User: The target is a bacterial PemK/MazF family toxin from a type II toxin-antitoxin system, and the binder is a nanobody.

Target: MTNYKRGDIVIVSFVFSDESGVKQRPAVIISTDAYHRQRQEVIIQAVTSRTDRILTGDYLIRDWKQAKLVSPSVATGIIRTVKRDMIIRKLGTLSNYDLNEIEHKLISIIGLKRSVAK

Starting design: QVQLVESGGGLVQAGGSLRLSCAASGFTVSVYVMGWYRQAPGKQRELVAAIFRSGITEYADFVEGRFTISRGNAKNTVYLQMNSLSVEDTAVYYCATPDPYSNGDSDAYWGQGTQVTVSS

Predicted structure:
Amino acid sequence: MTNYKRGDIVIVSFVFSDESGVKQRPAVIISTDAYHRQRQEVIIQAVTSRTDRILTGDYLIRDWKQAKLVSPSVATGIIRTVKRDMIIRKLGTLSNYDLNEIEHKLISIIGLKRSVAK
Amino acid sequence: QVQLVESGGGLVQAGGSLRLSCAASGFTVSVYVMGWYRQAPGKQRELVAAIFRSGITEYADFVEGRFTISRGNAKNTVYLQMNSLSVEDTAVYYCATPDPYSNGDSDAYWGQGTQVTVSS
């Protein structure tokens, strides 16, 4: 099994109770190694190939080819906690530039204060 | 190239048992989440059971401990053991997986289904 790290692009499976069935979606891992060491979960941000409407908190991934995404993609403001078992595979990893931009957007989405004590 | 083929359905009396099989080709079942769904006439398709990569399982509430999902990795097959069947279990049973070759969003990939009919 691949160890997943913050900034990894992964494919995640979802089981729906209705006729939607079993689906998969790309996502960015945003949780830290410390989080992963103590839990069976990861925290993800959904990724979509729908680039025609950028909502507040969304980020159009600049280096999507380097991250091994199939097409231009948006890291959406949709955040979920999922079991590690729901990850099918790793596709790639965000560039440092894209990861930094996503982190900036996350502060906005969650309403966190900028910390000077980091 | 992906194929899901359900089998093992048929006519059974209430209280009886059936074992459904979902033979997969074109991908490895143990790498993906696999699900069993069912659709009775006039009803929407609904989840029956799912098995995750780790072997963890989930069941719909109506299963009430009567069914068991499992997989045989050597045969690349997912099973649904159905015990204590009742008339309400009459439906077409489908297995499902996400598209194994997609690198993005994908809809569920379905088999053609196998009919289970429970007589009173």
């Amino acid at each position: 099994m691949t160890n997943y790290k913050r900034g990894d692009i992964v494919i995640v499976s979802f089981v729906f109770s209705d006729e939607s069935g079993v689906k998969q979606r790309p996502a960015v891992i945003i949780s830290t190694d410390a989080y992963h060491r103590q839990r069976q979960e990861v925290i993800i941000q959904a990724v979509t190939s729908r680039t025609d409407r950028i909502l507040t908190g969304d980020y159009l991934i600049r280096d999507w080819k380097q991250a091994k995404l199939v097409s231009p993609s948006v890291a959406t403001g949709i955040i979920r906690t999922v079991k590690r078992d729901m990850i099918i595979r790793k596709l790639g990893t965000l560039s440092n530039y894209d990861l930094n931009e996503i982190e900036h957007k996350l502060i906005s989405i969650i309403g966190l204060k900028r910390s000077v004590a980091k | 190239q992906v194929q899901l083929v359900e089998s093992g359905g048929g006519l059974v009396q209430a209280g009886g048992s059936l074992r459904l099989s979902c033979a997969a080709s074109g991908f490895t079942v143990s790498v993906y989440v696999m699900g069993w769904y069912r659709q009775a006439p006039g009803k929407q398709r609904e989840l029956v059971a799912a098995i995750f990569r780790s072997g963890i399982t989930e069941y719909a509430d109506f299963v009430e401990g009567r069914f068991t999902i499992s997989r045989g990795n050597a045969k690349n097959t997912v099973y649904l053991q159905m015990n204590s069947l009742s008339v309400e279990d009459t439906a077409v049973y489908y297995c499902a997986t996400p598209d194994p070759y997609s690198n993005g969003d994908s809809d569920a990939y379905w088999g053609q289904g196998t009919q289970v009919t429970v007589s009173s």

How does this design sit on the toxin?

Model: All structures and binding changes here are computed rather than measured. Numbering is sequential along each chain, without an antibody scheme. The binder's framework residues Tyr37, Arg45 and Leu47 hydrogen-bond to the target loop spanning Phe16 to Gly21. CDR1 and CDR2 cover target Val15 and the region around Asp85 to Ile88, while CDR3 follows the target strand from Val22 to Arg25.

User: Which way does affinity move with arginine in place of the binder's Ile56 and alanine in place of Pro98?

Model: Downward, by prediction. Ile56 only grazes target Asp85, whereas Pro98 rests against target Val22, Lys23 and Gln24. The mutant has no reliable pose, so the cause is unclear, and the start remains the running best.

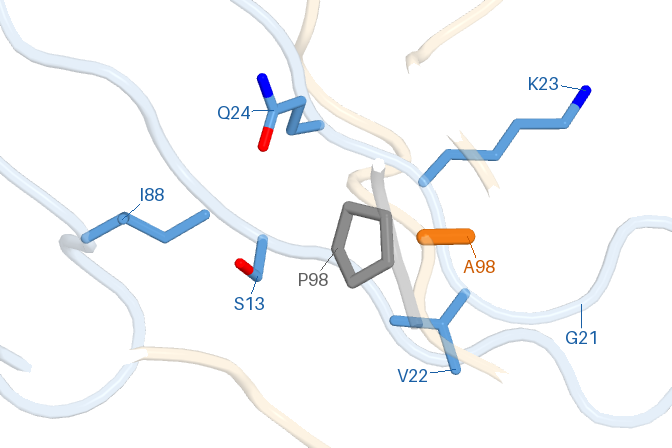
Alanine in place of Pro98, overlaid on the earlier pose, with the old side chain gray, the new one orange and target residues, including Val22, Lys23 and Gln24, blue. Each close-up shows one of several predicted models, with close polar atoms joined by dashes; the discussion ignores those that don't recur across predictions.

User: With serine in place of both Val33 and Asp107, does the mutant retain, exceed or fall short of the running best's binding?

Model: It is predicted to fall short. Val33 touches target Ser13, Val15 and Val22, and Asp107 forms a salt bridge with target Lys23. The new contacts are uncertain, but serines plausibly sacrifice both nonpolar packing and charge pairing.

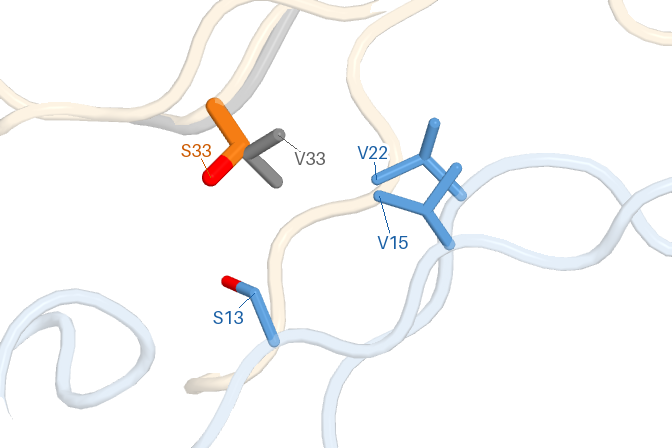
Serine in place of Val33, overlaid on the earlier pose beside target Ser13, Val15 and Val22.

User: Do lysine in place of Arg53 and leucine in place of Asp105 make a better binder?

Model: No, a poorer one is predicted. Arg53 hydrogen-bonds to the target backbone at Ile87 and Ile88, and Asp105 lies against target Arg25. Leucine may suit that positive neighbour less well, though the mutant cannot be placed with confidence.

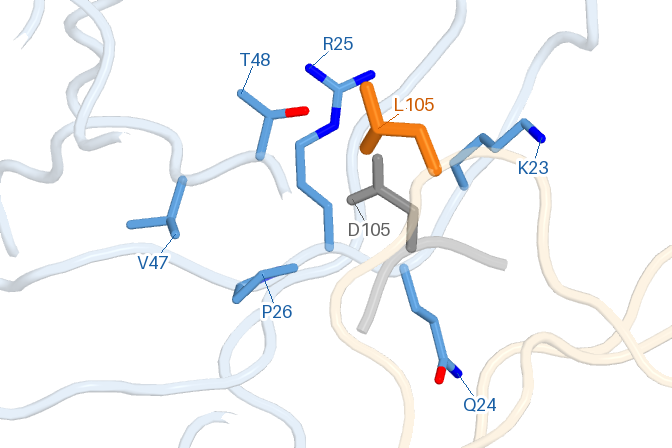
Leucine in place of Asp105, near target Gln24, Arg25 and Pro26.

User: How do arginine in place of Pro100 and valine in place of Ser106 alter recognition?

Model: Predicted recognition worsens. Pro100 brushes target Arg89, and Ser106 pairs backbone to backbone with target Gln24. Charge repulsion or crowding of that pairing could contribute, but no dependable pose confirms either.

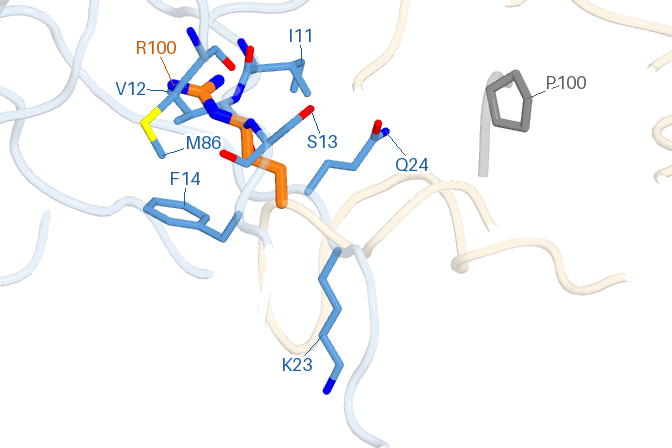
Arginine in place of Pro100, overlaid on the earlier pose with target Ile11, Ser13 and Gln24.

User: Should lysine in place of Arg53 and arginine in place of Ile56 make binding worse?

Model: No, it is expected to be far better, and this mutant becomes the running best. Where isoleucine hardly reached target Asp85, Arg56 forms a salt bridge with it and leans on target Lys83. Lys53 keeps the bond to target Ile88's backbone but not Ile87's, and binder Asp105 loses its packing against target Arg25. The new charge pair is a plausible source of the gain, though neither mutation is tested alone.

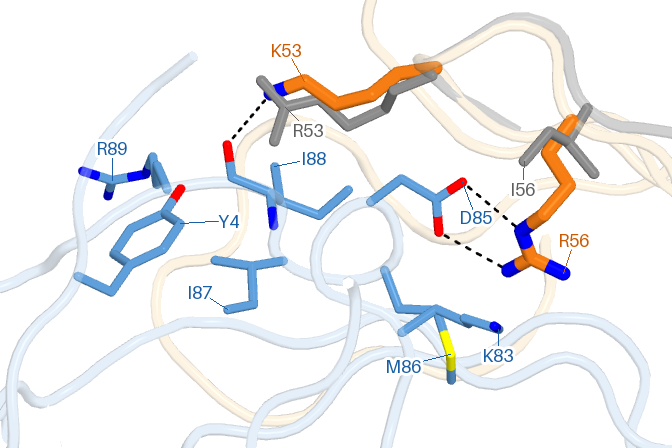
Lysine in place of Arg53 and arginine in place of Ile56, near target Lys83, Asp85 and Ile88.

User: With asparagine in place of Ala96 and isoleucine in place of Ser106, does the nanobody bind more or less avidly?

Model: Far less avidly, the prediction suggests. Ala96 skims target Val22, and Ser106 both touches target Gln24 and bonds to its backbone. The mutant's placement is unresolved; larger side chains may not fit along this strand.

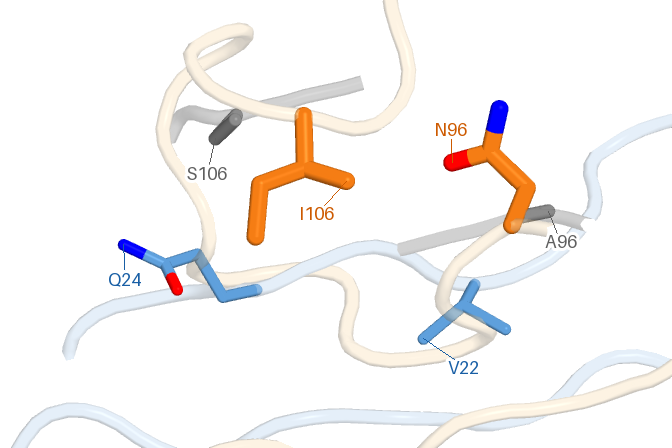
Asparagine in place of Ala96 and isoleucine in place of Ser106, overlaid on the earlier pose by target Val22 and Gln24.

User: Where does affinity go with lysine in place of Tyr32 and glutamate in place of Phe52?

Model: Sharply downward, as computed. Tyr32 covers target Ile88, and Phe52 covers target Val15, Asp85 and Met86. No trustworthy pose emerges, but charges probably suit these largely nonpolar partners poorly, and glutamate could repel Asp85.

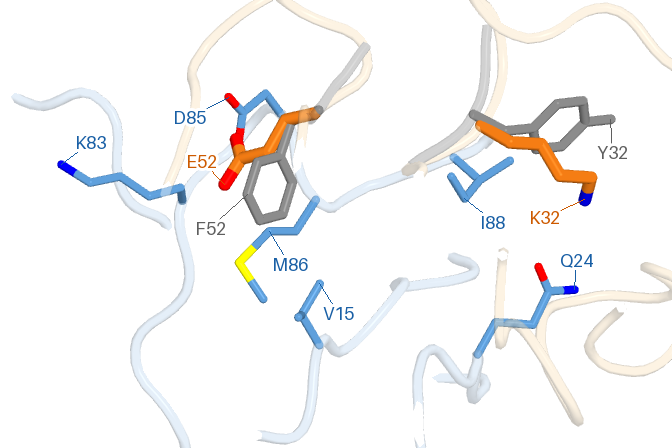
Lysine in place of Tyr32 and glutamate in place of Phe52, overlaid on the earlier pose near target Val15, Asp85 and Ile88.

User: Does the mutant with isoleucine in place of Gly35 and serine in place of Ala108 match, beat or trail the running best?

Model: It trails far behind in predicted binding. Gly35 scarcely met target Val22, while Ile35 presses on it and Val15. Ala108 lay against target Gly21, while Ser108 bonds to Val22's backbone. However, binder Val33 loses target Ser13 and Val22, and binder Tyr37 loses its bond to Gly21. The new contacts seem to displace more useful ones.

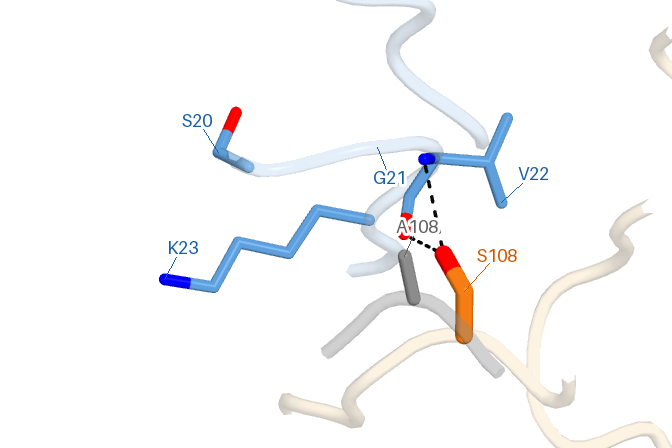
Serine in place of Ala108, beside target Gly21 and Val22.

User: Is the version with histidine in place of Arg56 and phenylalanine in place of Ala96 a better binder?

Model: No, it is modelled as much poorer, with no settled pose. Histidine, shorter and mostly neutral, is unlikely to preserve Arg56's salt bridge with target Asp85. Phenylalanine may also be too bulky where alanine just reached target Val22.

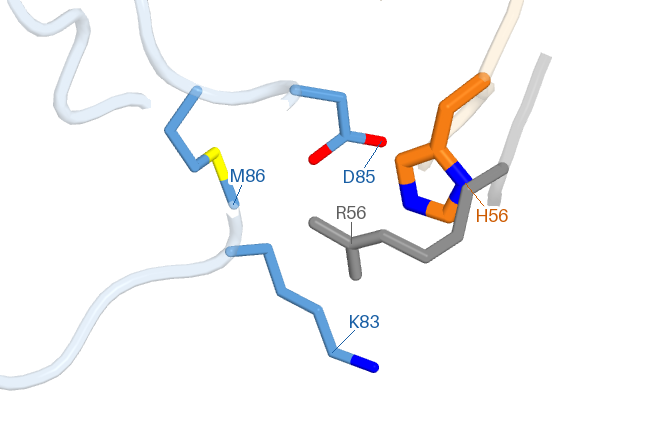
Histidine in place of Arg56, near target Lys83, Asp85 and Met86.

User: What happens to recognition with lysine in place of Ser54 and valine in place of Asp105?

Model: It worsens greatly in the prediction. Ser54 hydrogen-bonds to target Asp85, while Asp105 lightly touches target Gln24, Arg25, Pro26 and Val47. The new geometry is uncertain, but lysine's complementary charge may not make up for serine's close fit.

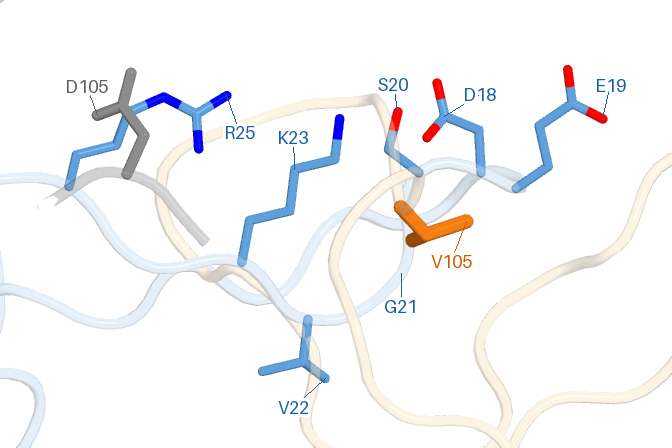
Valine in place of Asp105, overlaid on the earlier pose with target Lys23 and Arg25.

User: Should the mutant with tyrosine in place of Ser102 and isoleucine in place of Asn103 bind worse than the running best?

Model: Yes, far worse, by prediction. Ser102's backbone bonds to target Gln24, and Asn103 bonds to target Arg89 and touches Leu91. Isoleucine's side chain cannot hydrogen-bond, which may matter, although the mutant's contacts are unresolved.

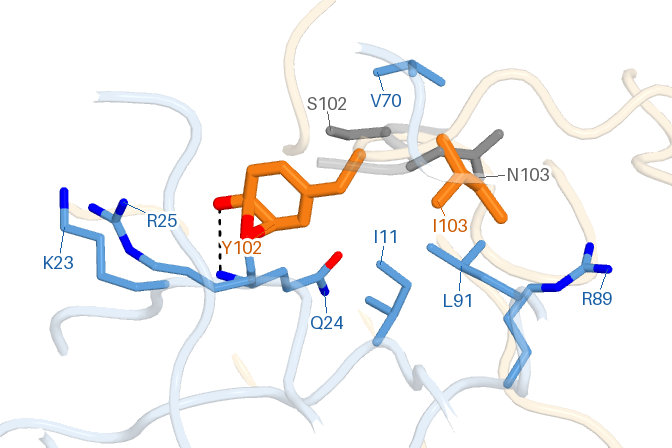
Tyrosine in place of Ser102 and isoleucine in place of Asn103, near target Gln24, Arg89 and Leu91.

User: Is binding more or less avid with tyrosine in place of Phe52 and serine in place of Pro98?

Model: Much less avid, as modelled. Phe52 sits against target Val15, Asp85 and Met86, and Pro98 against target Val22 to Gln24. Both mutations add hydroxyls that could be costly to bury, but there is no firm pose to check.

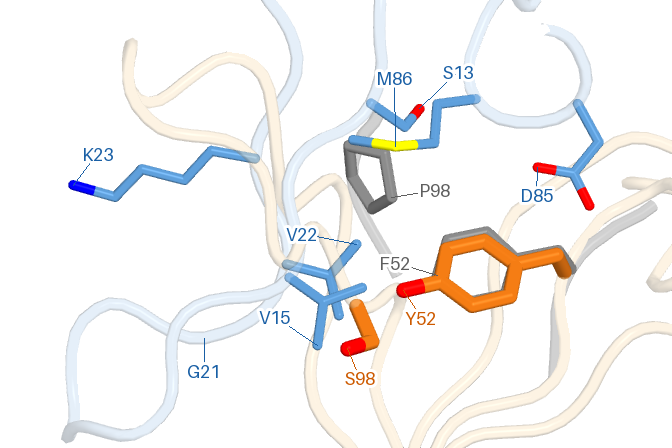
Tyrosine in place of Phe52 and serine in place of Pro98, overlaid on the earlier pose near target Val15, Val22 and Met86.

User: Which way does affinity move with tyrosine in place of Phe52 and alanine in place of Pro98?

Model: Steeply downward in the prediction. The same contacts are at stake, and the pose is again uncertain. Tyrosine, common to both mutants, falls under suspicion, but both also remove the proline.

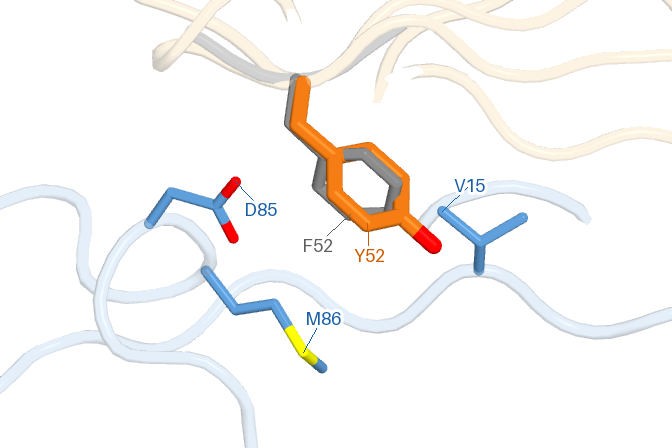
Tyrosine in place of Phe52, overlaid on the earlier pose beside target Val15, Asp85 and Met86.

User: With methionine in place of Ser54 and valine in place of Asn103, does binding equal, exceed or fall short of the running best?

Model: It is computed to fall far short. Ser54's hydrogen bond to target Asp85 disappears, and Met54 finds no stable partner. Val103 meets target Val70, whereas Asn103 engaged target Arg89 and Leu91. Nonpolar side chains seem a poor exchange for those polar links.

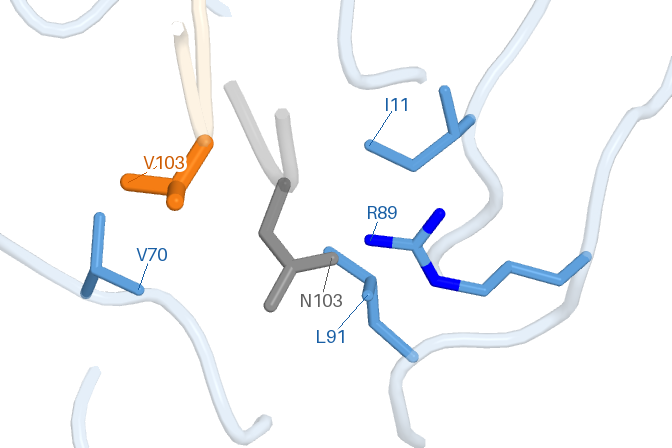
Valine in place of Asn103, near target Val70, Arg89 and Leu91.

User: Do leucine in place of Ala50 and phenylalanine in place of Ser106 give a better binder?

Model: No, a far weaker one is expected. Ala50 fits against target Val15, and Ser106 pairs with target Gln24. Added bulk may hold the surfaces apart, though the mutant cannot be reliably positioned.

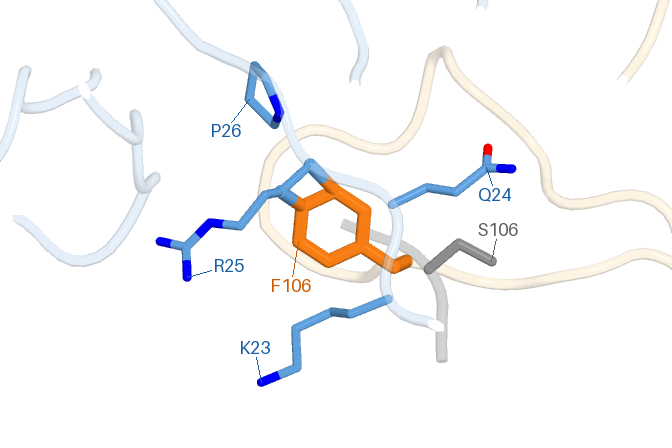
Phenylalanine in place of Ser106, beside target Lys23, Gln24 and Arg25.

User: How does recognition change with serine in place of Tyr32 and methionine in place of Thr97?

Model: Modelled recognition worsens markedly, and the pose is unclear. Serine probably cannot cover target Ile88 as Tyr32 does. Thr97 makes only glancing contact with target Val22, so the contacts say little about methionine's part.

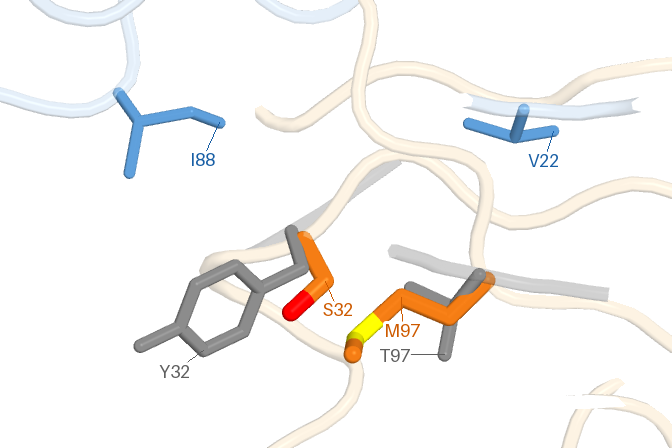
Serine in place of Tyr32 and methionine in place of Thr97, overlaid on the earlier pose by target Val22 and Ile88.

User: Should alanine in place of Pro98 and serine in place of Tyr101 weaken binding?

Model: No, predicted binding improves, and this mutant becomes the running best. Ala98 keeps proline's contacts with target Val22, Lys23 and Gln24, and neither residue at binder position 101 steadily touches the target. Binder Gly104 gains a backbone hydrogen bond to target Gln24, while Asn103 leaves target Leu91. CDR3 may settle differently, but neither mutation can take sole credit.

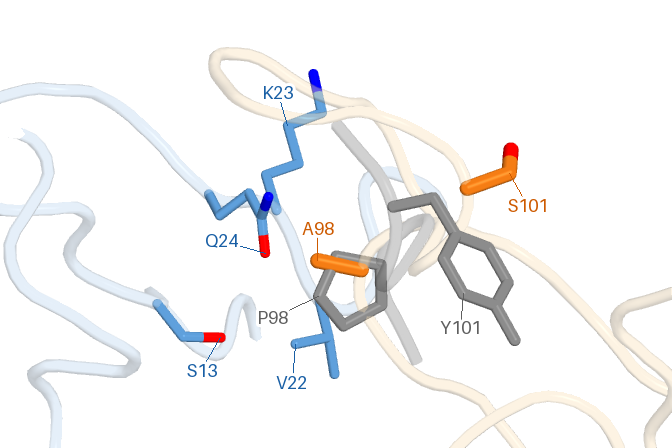
Alanine in place of Pro98 and serine in place of Tyr101, with target Val22, Lys23 and Gln24.

User: With valine in place of Ser102 and arginine in place of Gly104, does the nanobody bind more or less avidly?

Model: Far less avidly, by prediction. Ser102 now only brushes target Gln24 and Arg89, while Gly104's backbone bonds to Gln24. That bond may depend on glycine's flexibility, though the mutant's arrangement is uncertain.

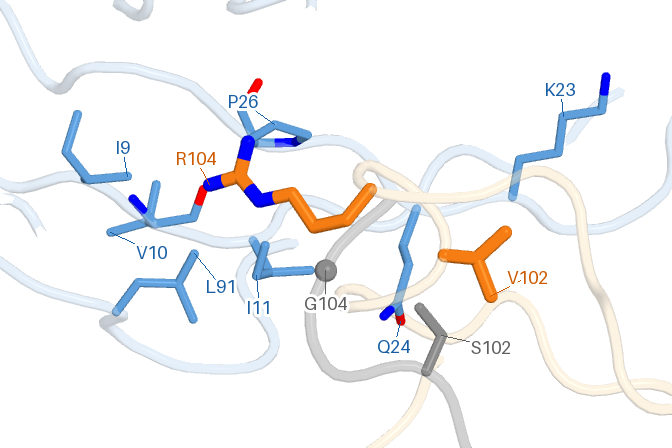
Valine in place of Ser102 and arginine in place of Gly104, overlaid on the earlier pose near target Ile11, Gln24 and Pro26.

User: Which design is best overall?

Model: The one with lysine in place of Arg53, arginine in place of Ile56, alanine in place of Pro98 and serine in place of Tyr101. It is predicted to bind far better than the start, with a confidently modelled interface.

Final design: QVQLVESGGGLVQAGGSLRLSCAASGFTVSVYVMGWYRQAPGKQRELVAAIFKSGRTEYADFVEGRFTISRGNAKNTVYLQMNSLSVEDTAVYYCATADPSSNGDSDAYWGQGTQVTVSS

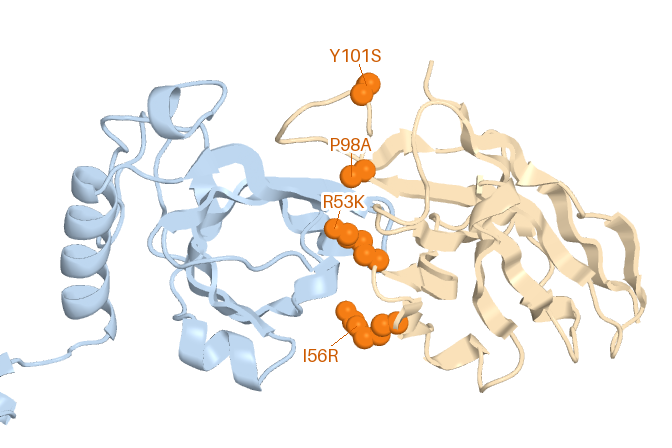
The final complex, with the target pale blue, the binder pale orange and side chains that differ from the start as orange spheres.

User: What does this target want from a binder?

Model: The predictions favor nonpolar packing bordered by well-matched polar groups. On the binder, that means aromatic Tyr32 over target Ile88, Phe52 and small Ala50 over target Val15, and Val33 against target Val22. Binder Ser54 and Arg56 share target Asp85, Lys53 bonds to the nearby target backbone, and Asn103 bonds to target Arg89. Acidic Asp105 and Asp107 pair with target Arg25 and Lys23. Small binder residues at 98, 104, 106 and 108 follow the target strand, while framework Tyr37, Arg45 and Leu47 hold the adjoining loop.

The predictions disfavor mutants that add bulk at binder positions 35, 50, 96, 104 or 106, put charges at 32 and 52, or make 54 and 103 nonpolar. These lessons come from paired mutations, and context matters: Arg56 with Ala98 lowers predicted binding in the starting design, yet both belong to the design the predictions favor most.